# A minibinder against a DUF6438 protein, edit by edit

The surface that the binder covered was made mainly of two target loops and a neighboring helical region. One loop presented a phenylalanine, the other offered backbone for hydrogen bonding, and the helical region held a largely nonpolar patch bordered by charges. The target was a DUF6438 domain-containing protein from Sphingomonadaceae, possibly a single domain of it, and the binder was a 63-residue minibinder.

Target sequence: MKKSILAGLFLLGGCVTPESAAPPVEVIEYRTSACFGACPVYHIAVSSDGVVAWEGIQHVATSGRRQFVIQPREWEAFKAALAPYRPTGTQVYGSTPETCSGPIATDAPGVEIRWRDNDRDDYLNAYFGCDLEANRALYQALADAPDRLPLNLYIGR

Starting binder: QEDFIFKYFSFKKIEPFEDGKYLYIVGRNEEGRKMIIYFPKNSPKAKYYYEKYLKIFKKYLKR

Predicted complex (target, then binder):
């Protein structure tokens, strides 16, 4: 077969999408933070084509970078679990009075989530110590979202 | 499942106290690190949440 046009044109980069596969349409990045205790610290990038890039950092069963594939229904469940909380642009529940308008507990865990697709790039930083009682349902839902993914061998729990 | 924040915690000591404006709970681990949570006394639910979190901290207290 050889549509010689394949040529691998490294011309100007950025100008075209050569013969290689197109990038995934949607990616959700989910990053946990350290806390007072043995909170699992890890980063994942979950792509709509089912590829997950894992990075285990601390208090996890699998340290370092791994890649694996999930089922379409797992992607959809993970995306759906987070969708109600996707902001337009940037939303922060932070650990300082400037970024948190309520009581602050120290050394709580938190998550950072980034949604990227062709139209949008949205970011949520949720420090769970920010006004916990007012935001408990939100933080619970964010913390539970990874349960939709087959991470038990990576997290170790 | 309700303890999604605290399920990874282990306290060696729990020190409740208060000042003129706040109720505090301080939890310390074996390394001496602190977690502090506090409630404004003028909040209608401050005492309720203080008692709730005191129970939660005690659930994760180790001898």
């Amino acid at each position: 077969m050889k549509k010689s046009i394949l040529a691998g044109l490294f011309l100007l980069g950025g100008c075209v999408t050569p013969e290689s596969a197109a990038p995934p349409v949607e990616v959700i990045e989910y990053r946990t933070s350290a806390c007072f205790g043995a909170c699992p610290v890890y980063h994942i990038a979950v792509s709509s084509d089912g590829v997950v890039a894992w990075e285990g950092i601390q208090h996890v069963a699998t340290s370092g970078r791994r890649q694996f594939v999930i089922q379409p229904r797992e992607w959809e469940a993970f995306k759906a679990a987070l969708a109600p909380y996707r902001p337009t642009g940037t939303q922060v529940y932070g650990s300082t009075p400037e970024t948190c308008s309520g009581p602050i507990a120290t050394d709580a865990p938190g998550v950072e989530i980034r949604w990227r697709d062709n139209d949008r790039d949205d970011y949520l930083n949720a420090y769970f110590g920010c006004d916990l009682e007012a935001n408990r349902a939100l933080y619970q839902a964010l913390a539970d979202a990874p349960d939709r993914l087959p991470l038990n061998l990576y997290i170790g729990r | 499942q309700e303890d999604f924040i605290f399920k990874y915690f282990s306290f060696k000591k729990i020190e409740p106290f208060e000042d003129g404006k706040y109720l505090y709970i301080v939890g310390r681990n074996e390394e001496g690190r602190k977690m502090i949570i506090y409630f404004p006394k003028n909040s209608p639910k401050a005492k309720y949440y203080y008692e709730k979190y005191l129970k939660i901290f005690k659930k994760y207290l180790k001898r």

All structures and effects described here were computed predictions, and binding was never measured. Each mutant was made from and compared with the template, meaning the best design up to that point. Edits always refer to binder residues.

## The binder's N-terminal loop and helix

The first mutant was F9L+K34E. Binder F9 lay against target C35, F36 and G37, while K34, on the binder's third strand, only grazed target F36, T106 and D107. Predicted affinity decreased, and the mutant could not be placed reliably on the target. Leucine may have covered the loop less well than a flat ring, or the glutamate may have been repelled by target D107.

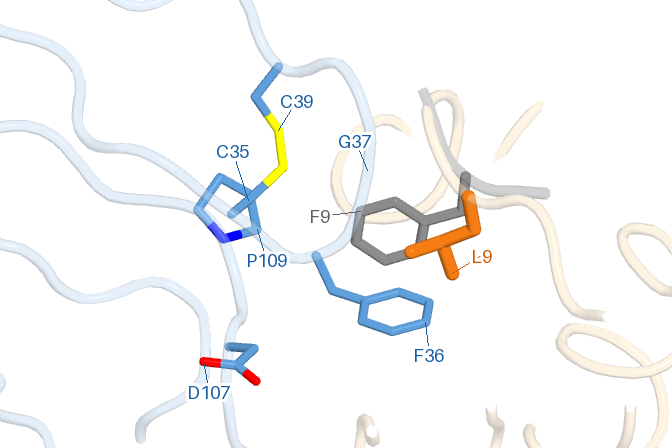
F9L beside target C35, F36 and G37, with the old side chain in gray, the new one in orange and target residues in blue. These views use one predicted model apiece and draw its polar contacts as dashes; the description keeps to bonds found in a majority of the models.

F4M+Y49F altered two aromatic residues. Binder F4 rested on target F128, Y139, Q140 and A143, and Y49, in the binder's helix, met target E133. The predicted effect was negative, with no dependable binding geometry. A flexible methionine might have filled the patch poorly, although the lost tyrosine hydroxyl could also have mattered.

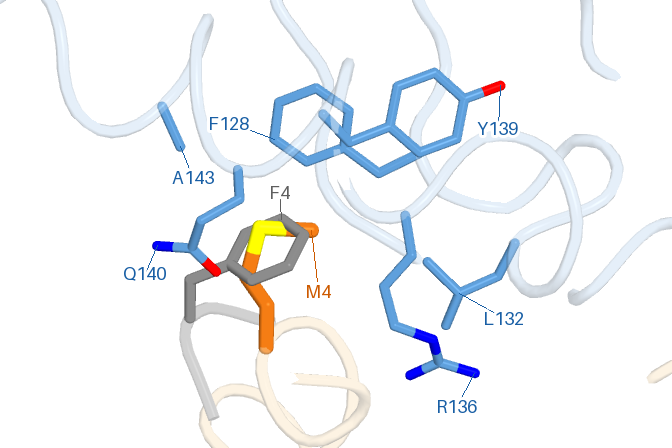
F4M among target F128, Y139, Q140 and A143.

F57L+K58E changed two helix residues that had no lasting contact with the target. The pair was predicted to be deleterious and left the binder's position uncertain. Interface contacts did not explain this.

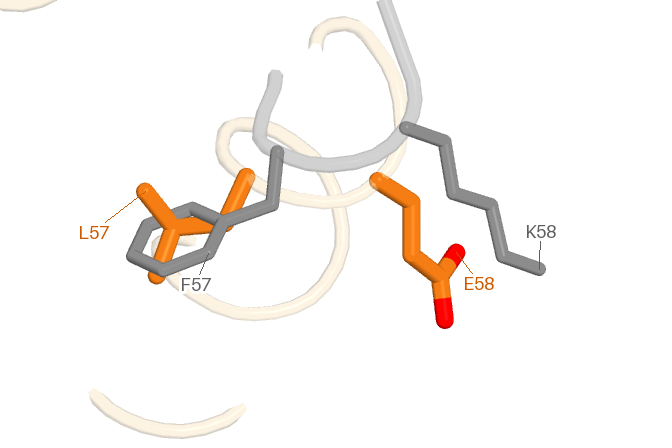
F57L and K58E, with no target residue near enough to be drawn.

In I5R+F9L+R33K, the leucine at position 9 had new partners. Binder I5 sat against target P109, F128 and L132, and binder R33 touched target F36 and formed a salt bridge with target D107. Predicted affinity fell, and no trustworthy complex emerged. Burying a charge among nonpolar groups is usually costly, which made I5R a plausible cause.

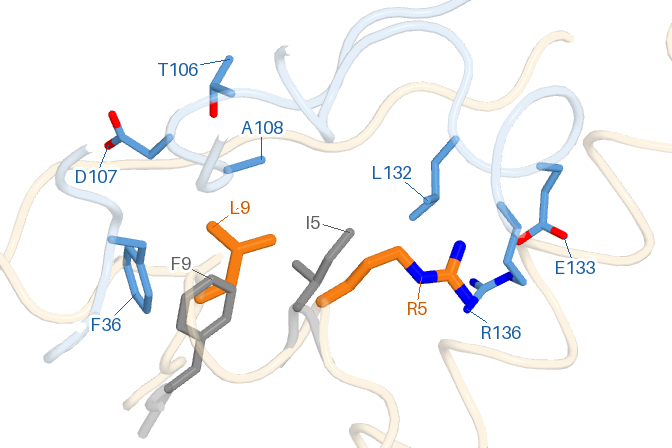
F9L and I5R, laid onto the template's pose, near target F36, D107 and L132.

F4T+F9V+I36V replaced the rings lying on target F128 and F36 and shortened binder I36, whose backbone hydrogen-bonded to target T106. This was predicted to be deleterious, and the arrangement of the chains was unresolved. The small branched residues at positions 4 and 9 probably could not cover as much surface as the rings had.

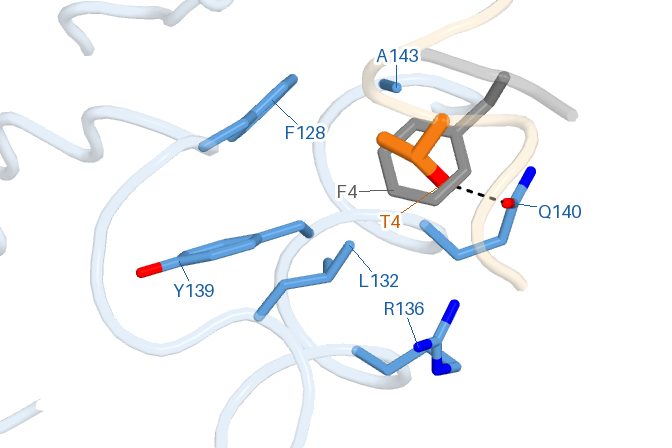
F4T facing target F128, Y139, Q140 and A143.

## The third strand and the residues around target F36

R33N+M35L+I36V lay entirely on the binder's third strand, where R33 and M35 both touched target F36 and I36 paired with target T106. Predicted affinity dropped, without a credible docked structure. Asparagine could not have kept the salt bridge to target D107, and the shorter side chains may have left target F36 more exposed.

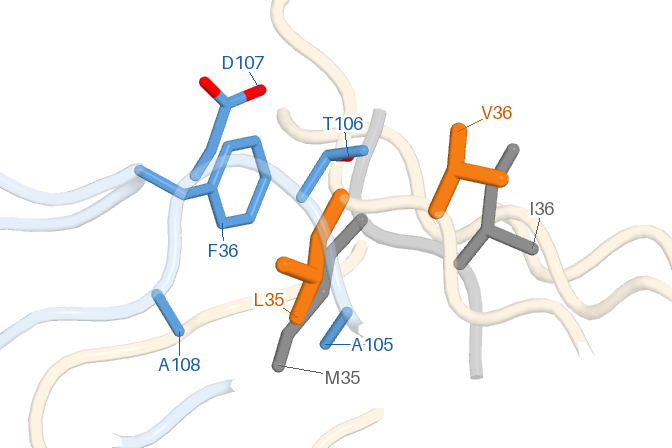
M35L and I36V near target F36, A105, T106 and D107.

F4P+I37S removed the ring on the helical patch along with the strand isoleucine that leaned on target A105. The predicted effect was negative, and the binder found no well-defined position. Proline constrains the backbone and serine offers little nonpolar surface, so either could have been responsible.

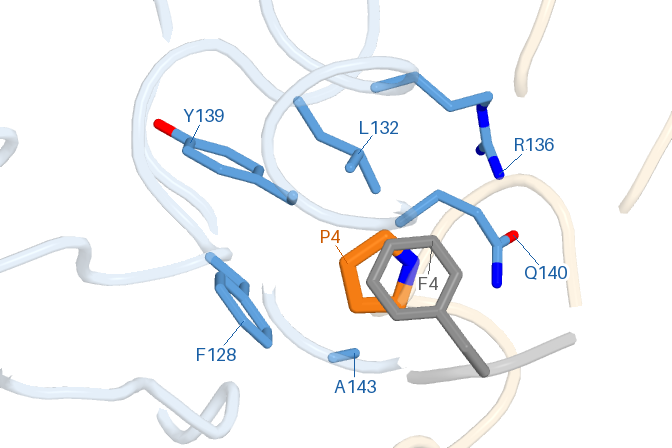
F4P, superimposed on the template's pose, beside target F128, Y139 and Q140.

F9M+M35S+I37V edited two binder residues touching target F36 and one touching target A105. Predicted affinity declined, and the modelled complex was too uncertain to read. Losing both a ring and a long nonpolar chain may have loosened the fit around target F36.

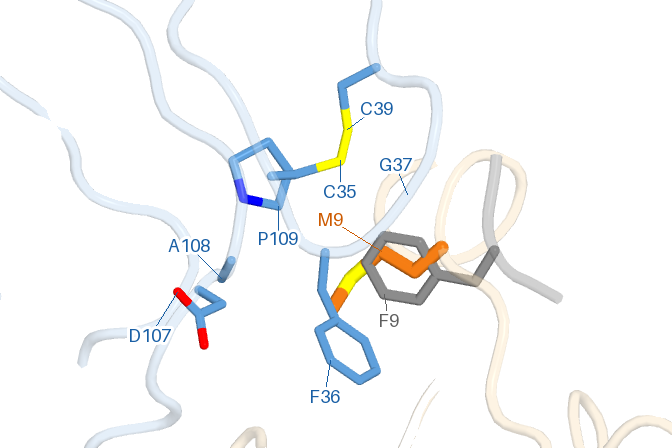
F9M next to target C35, F36 and G37.

F9Y+S10N+K34E added a hydroxyl to binder F9, on the target's F36 loop, and changed S10 and K34, which only brushed the target. The combination was predicted to be deleterious and gave no reliable placement. The hydroxyl might have lacked a partner, or the glutamate might have been unfavorable near target D107.

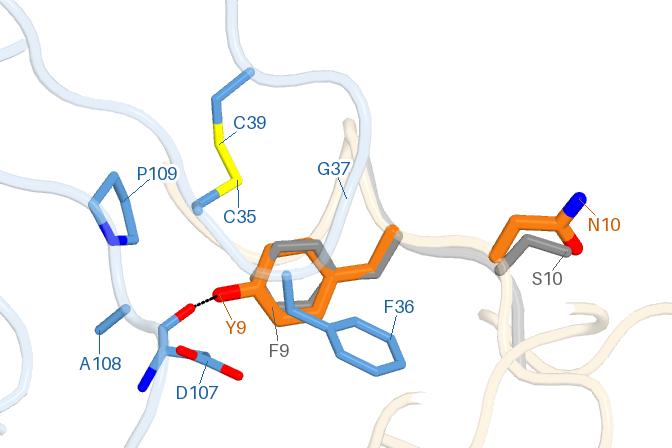
F9Y and S10N alongside target C35, F36, G37 and D107.

Q1N+F11H changed the binder's first residue, which had no steady partner, and F11, another ring against target F36. The predicted effect was negative, with the binding mode left in doubt. Histidine is smaller and more polar than phenylalanine and perhaps suited that contact less well.

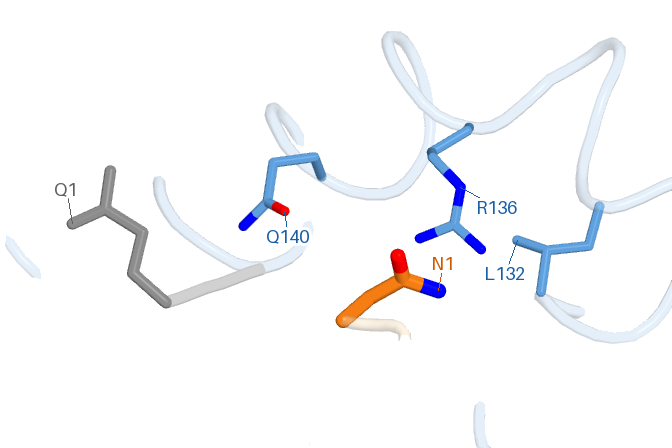
Q1N, laid onto the template's pose, near target L132, R136 and Q140.

## The target's helical patch and adjoining loops

F4I+Y53L exchanged two rings for aliphatic chains. Binder F4 covered the patch around target Y139, while binder Y53 touched target L132 and E133 and hydrogen-bonded to target E133 and R136. Predicted affinity decreased, and no convincing complex was obtained. Leucine has no side-chain group for hydrogen bonding, a loss that may have compounded the change of shape at position 4.

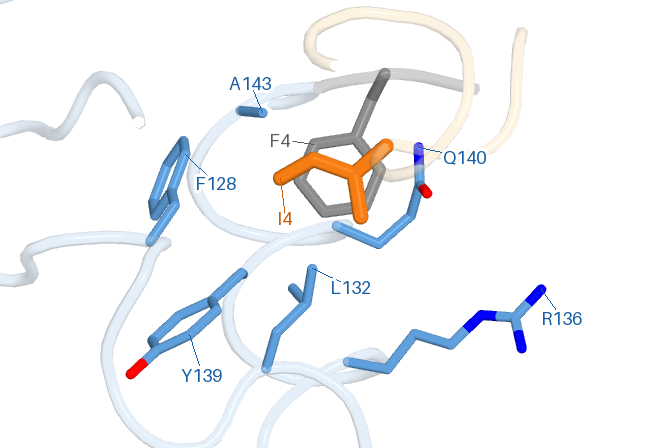
F4I amid target F128, L132, Y139 and Q140.

Y8L+M35L+K52Y spanned the interface. Binder Y8 lay on target A38, C39, P40 and R157, with a backbone hydrogen bond to A38. Binder M35 touched target F36, and binder K52 formed a salt bridge with target E133. The mutant was predicted to be deleterious, and its orientation was unclear. Reduced packing and the loss of the charge pair were both possible reasons.

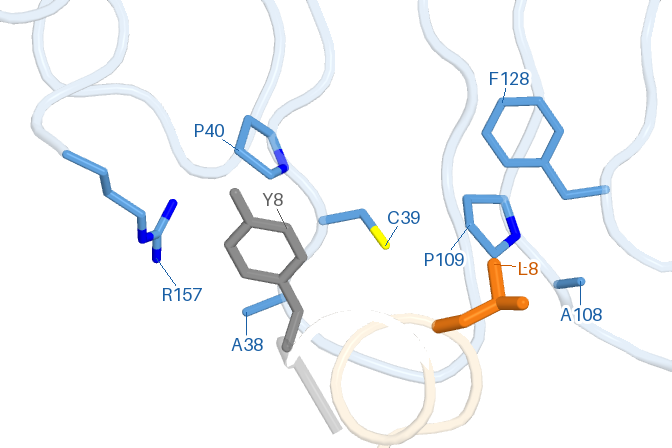
Y8L, superimposed on the template's pose, by target A38, C39, P40 and R157.

Q1G+I5V+F9Y changed the binder's free first residue, trimmed the isoleucine on target P109, F128 and L132, and put tyrosine against target F36. Predicted affinity went down, and the structure was too doubtful to yield contacts. Because F9Y was shared with an earlier mutant, an ill-fitting hydroxyl was one candidate, though it had not been tested alone.

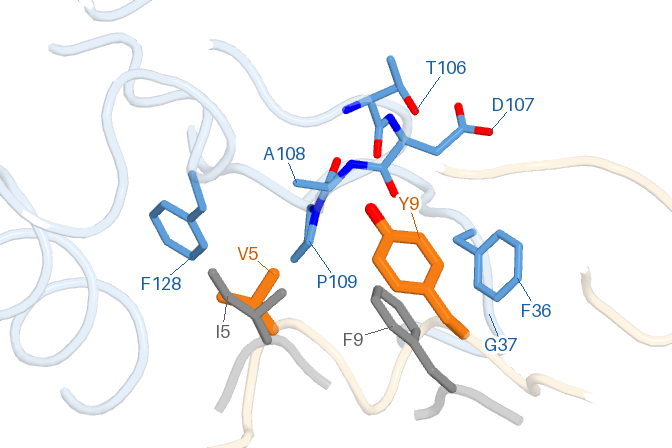
F9Y and I5V, laid onto the template's pose, with target F36, P109 and F128.

## The strand pairing and its surroundings

I36V+I37V took one carbon from each of two adjacent strand residues. Binder I36 made backbone hydrogen bonds with target T106, and binder I37 rested on target A105. Predicted affinity increased greatly, and this mutant replaced the starting design as the template.

Both valines kept those contacts. Binder Y38 exchanged its earlier hydrogen bond to target I104 for one between the two backbones, binder F39 reached target P103, and the backbone of binder E2 bonded to target R136. Binder Y8 lost its bond to target A38 and its contact with target R157. Valine favors strands, and the smaller side chains may have let this strand settle more evenly along the target. Each edit had appeared before in a deleterious combination, so neither could be credited individually.

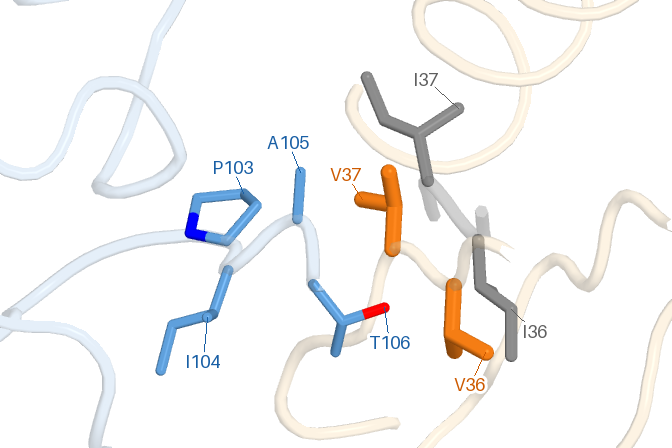
I36V and I37V along target P103, I104, A105 and T106.

Q1G+F39I was made on this new template, in which the backbone of binder Q1 bonded to target R136 and binder F39 touched target P103. The predicted effect was strongly negative. Both new residues retained those interactions, and some contacts appeared elsewhere, but binder E2 lost its bond to target R136, while binder Y53 lost contact with target P103 and its bond to the backbone of target E133. Aromatic rings pack well on proline, so isoleucine may have been a poorer partner, and glycine may have loosened the terminus.

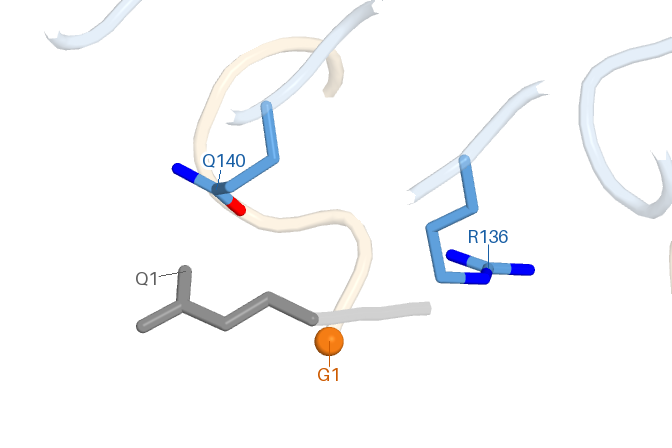
Q1G near target R136 and Q140.

In F4T+R33I, the original F4 lay across target F128, L132, Y139, Q140 and A143, and R33 touched target F36 and bonded to its backbone. Predicted affinity fell sharply. Binder T4 merely skimmed target Q140, I33 met target F36 without the hydrogen bond, and binder N29 no longer touched that ring. The vacated nonpolar patch was the likeliest reason, although the losses around target F36 may have contributed.

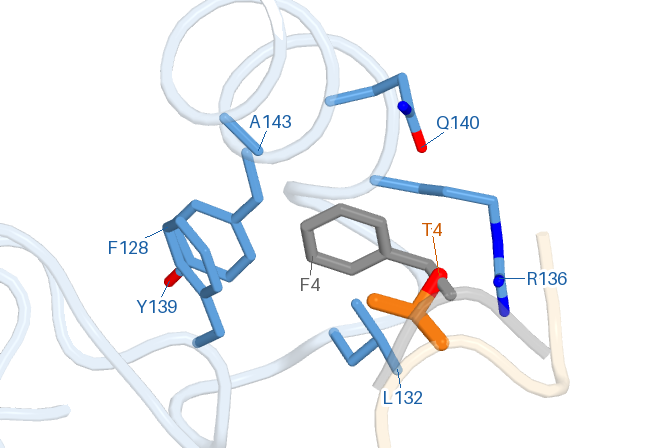
F4T opposite target F128, L132, Y139, Q140 and A143.

D3S+F39Y+K52R changed a residue in faint contact with target R136, the ring on target P103, and the lysine paired with target E133. It was predicted to be highly deleterious. Binder S3 had no steady contact, Y39 stayed on target P103, and binder E2 lost its bond to target R136. Binder R52 kept the salt bridge but lay near the positive charge of target R136. Repulsion was possible, but lysine had done the same in the starting design, so the contacts did not fully explain the drop.

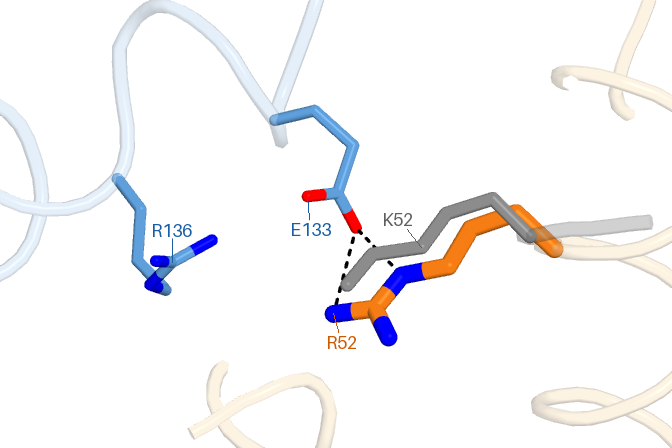
K52R beside target E133 and R136.

I5V+V36T+Y38E combined a loop edit with two strand edits. Binder I5 touched target P109, F128 and L132, V36 paired with target T106, and Y38 lay on target I104 while bonding to its backbone. The predicted effect was positive, and the mutant became the template.

Binder V5 kept the same partners, and T36 and E38 kept the backbone bonds, although E38 no longer packed against target I104. Binder D3 gained a salt bridge with target R136, Y8 regained its bond to target A38, and binder P40 met target S101. The bonds from binder E2 to target R136 and from binder Y53 to the backbone of target E133 were lost. Positions that bind through backbone could apparently accept polar side chains, but the source of the gain was not isolated.

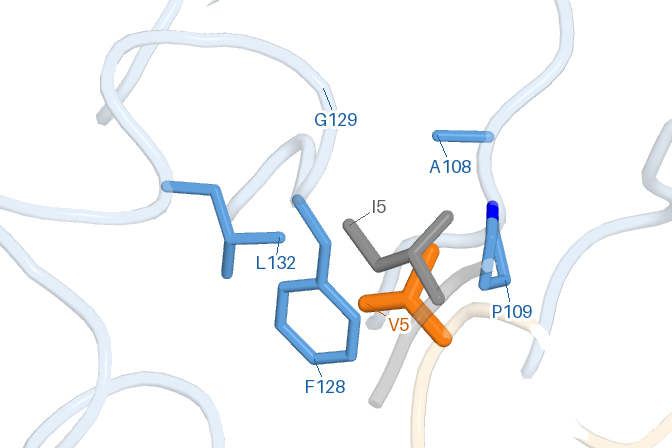
I5V against target P109, F128 and L132.

Q1G+M35T changed the binder's first residue, again without a steady partner, and the methionine on target F36. Predicted affinity decreased steeply, and the binder could no longer be placed with any certainty. Threonine may have been too short to cover target F36, though Q1G had also been present in other deleterious mutants.

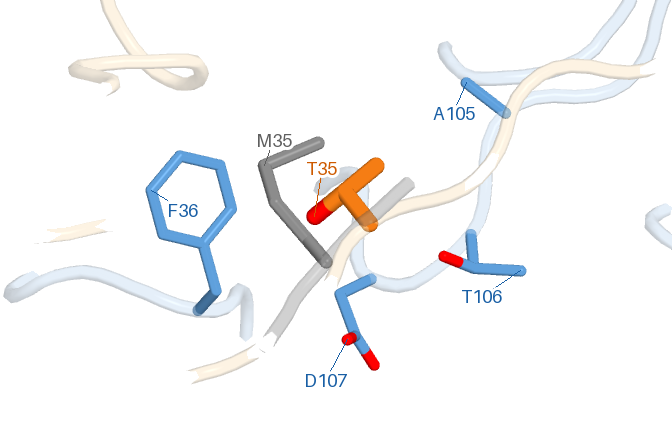
M35T near target F36, A105, T106 and D107.

## The whole interface

The best design overall carried I5V+I36T+I37V+Y38E relative to the start. Its predicted affinity was far higher, and its interface was modelled with confidence.

Final binder: QEDFVFKYFSFKKIEPFEDGKYLYIVGRNEEGRKMTVEFPKNSPKAKYYYEKYLKIFKKYLKR

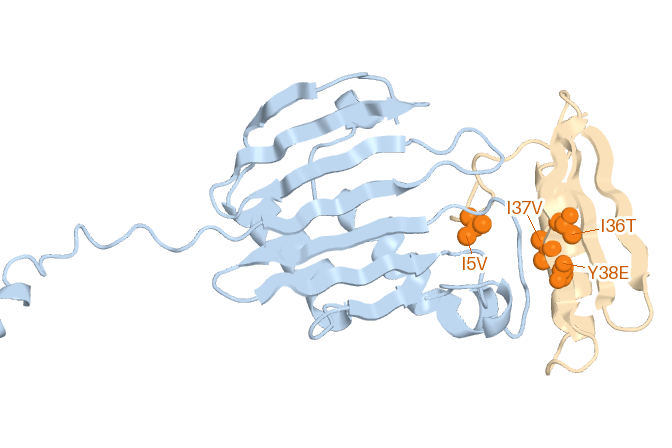
The final complex, with the target in pale blue, the binder in pale orange and side chains that differ from the start as orange spheres.

The predictions favored a binder strand paired through its backbone with target I104 and T106. Binder positions 36 and 38 accepted threonine and glutamate, with a compact valine at 37 over target A105 and phenylalanine at 39 against target P103.

They also favored broad nonpolar cover beside that strand: phenylalanine at binder position 4 on the helical patch, valine or isoleucine at 5, tyrosine at 8, and F9, F11, N29, R33 and M35 around target F36. At the charged border, the best design paired binder D3 with target R136, and binder K52 and Y53 with target E133.

The predictions disfavored mutants that replaced the phenylalanines at binder positions 4, 9, 11 or 39, put a charge at 5, shortened R33 or M35, or altered Y8, K52 or Y53. Since every mutant carried several edits, these were patterns across combinations, and the most often repeated was the preference for keeping F4 and F9.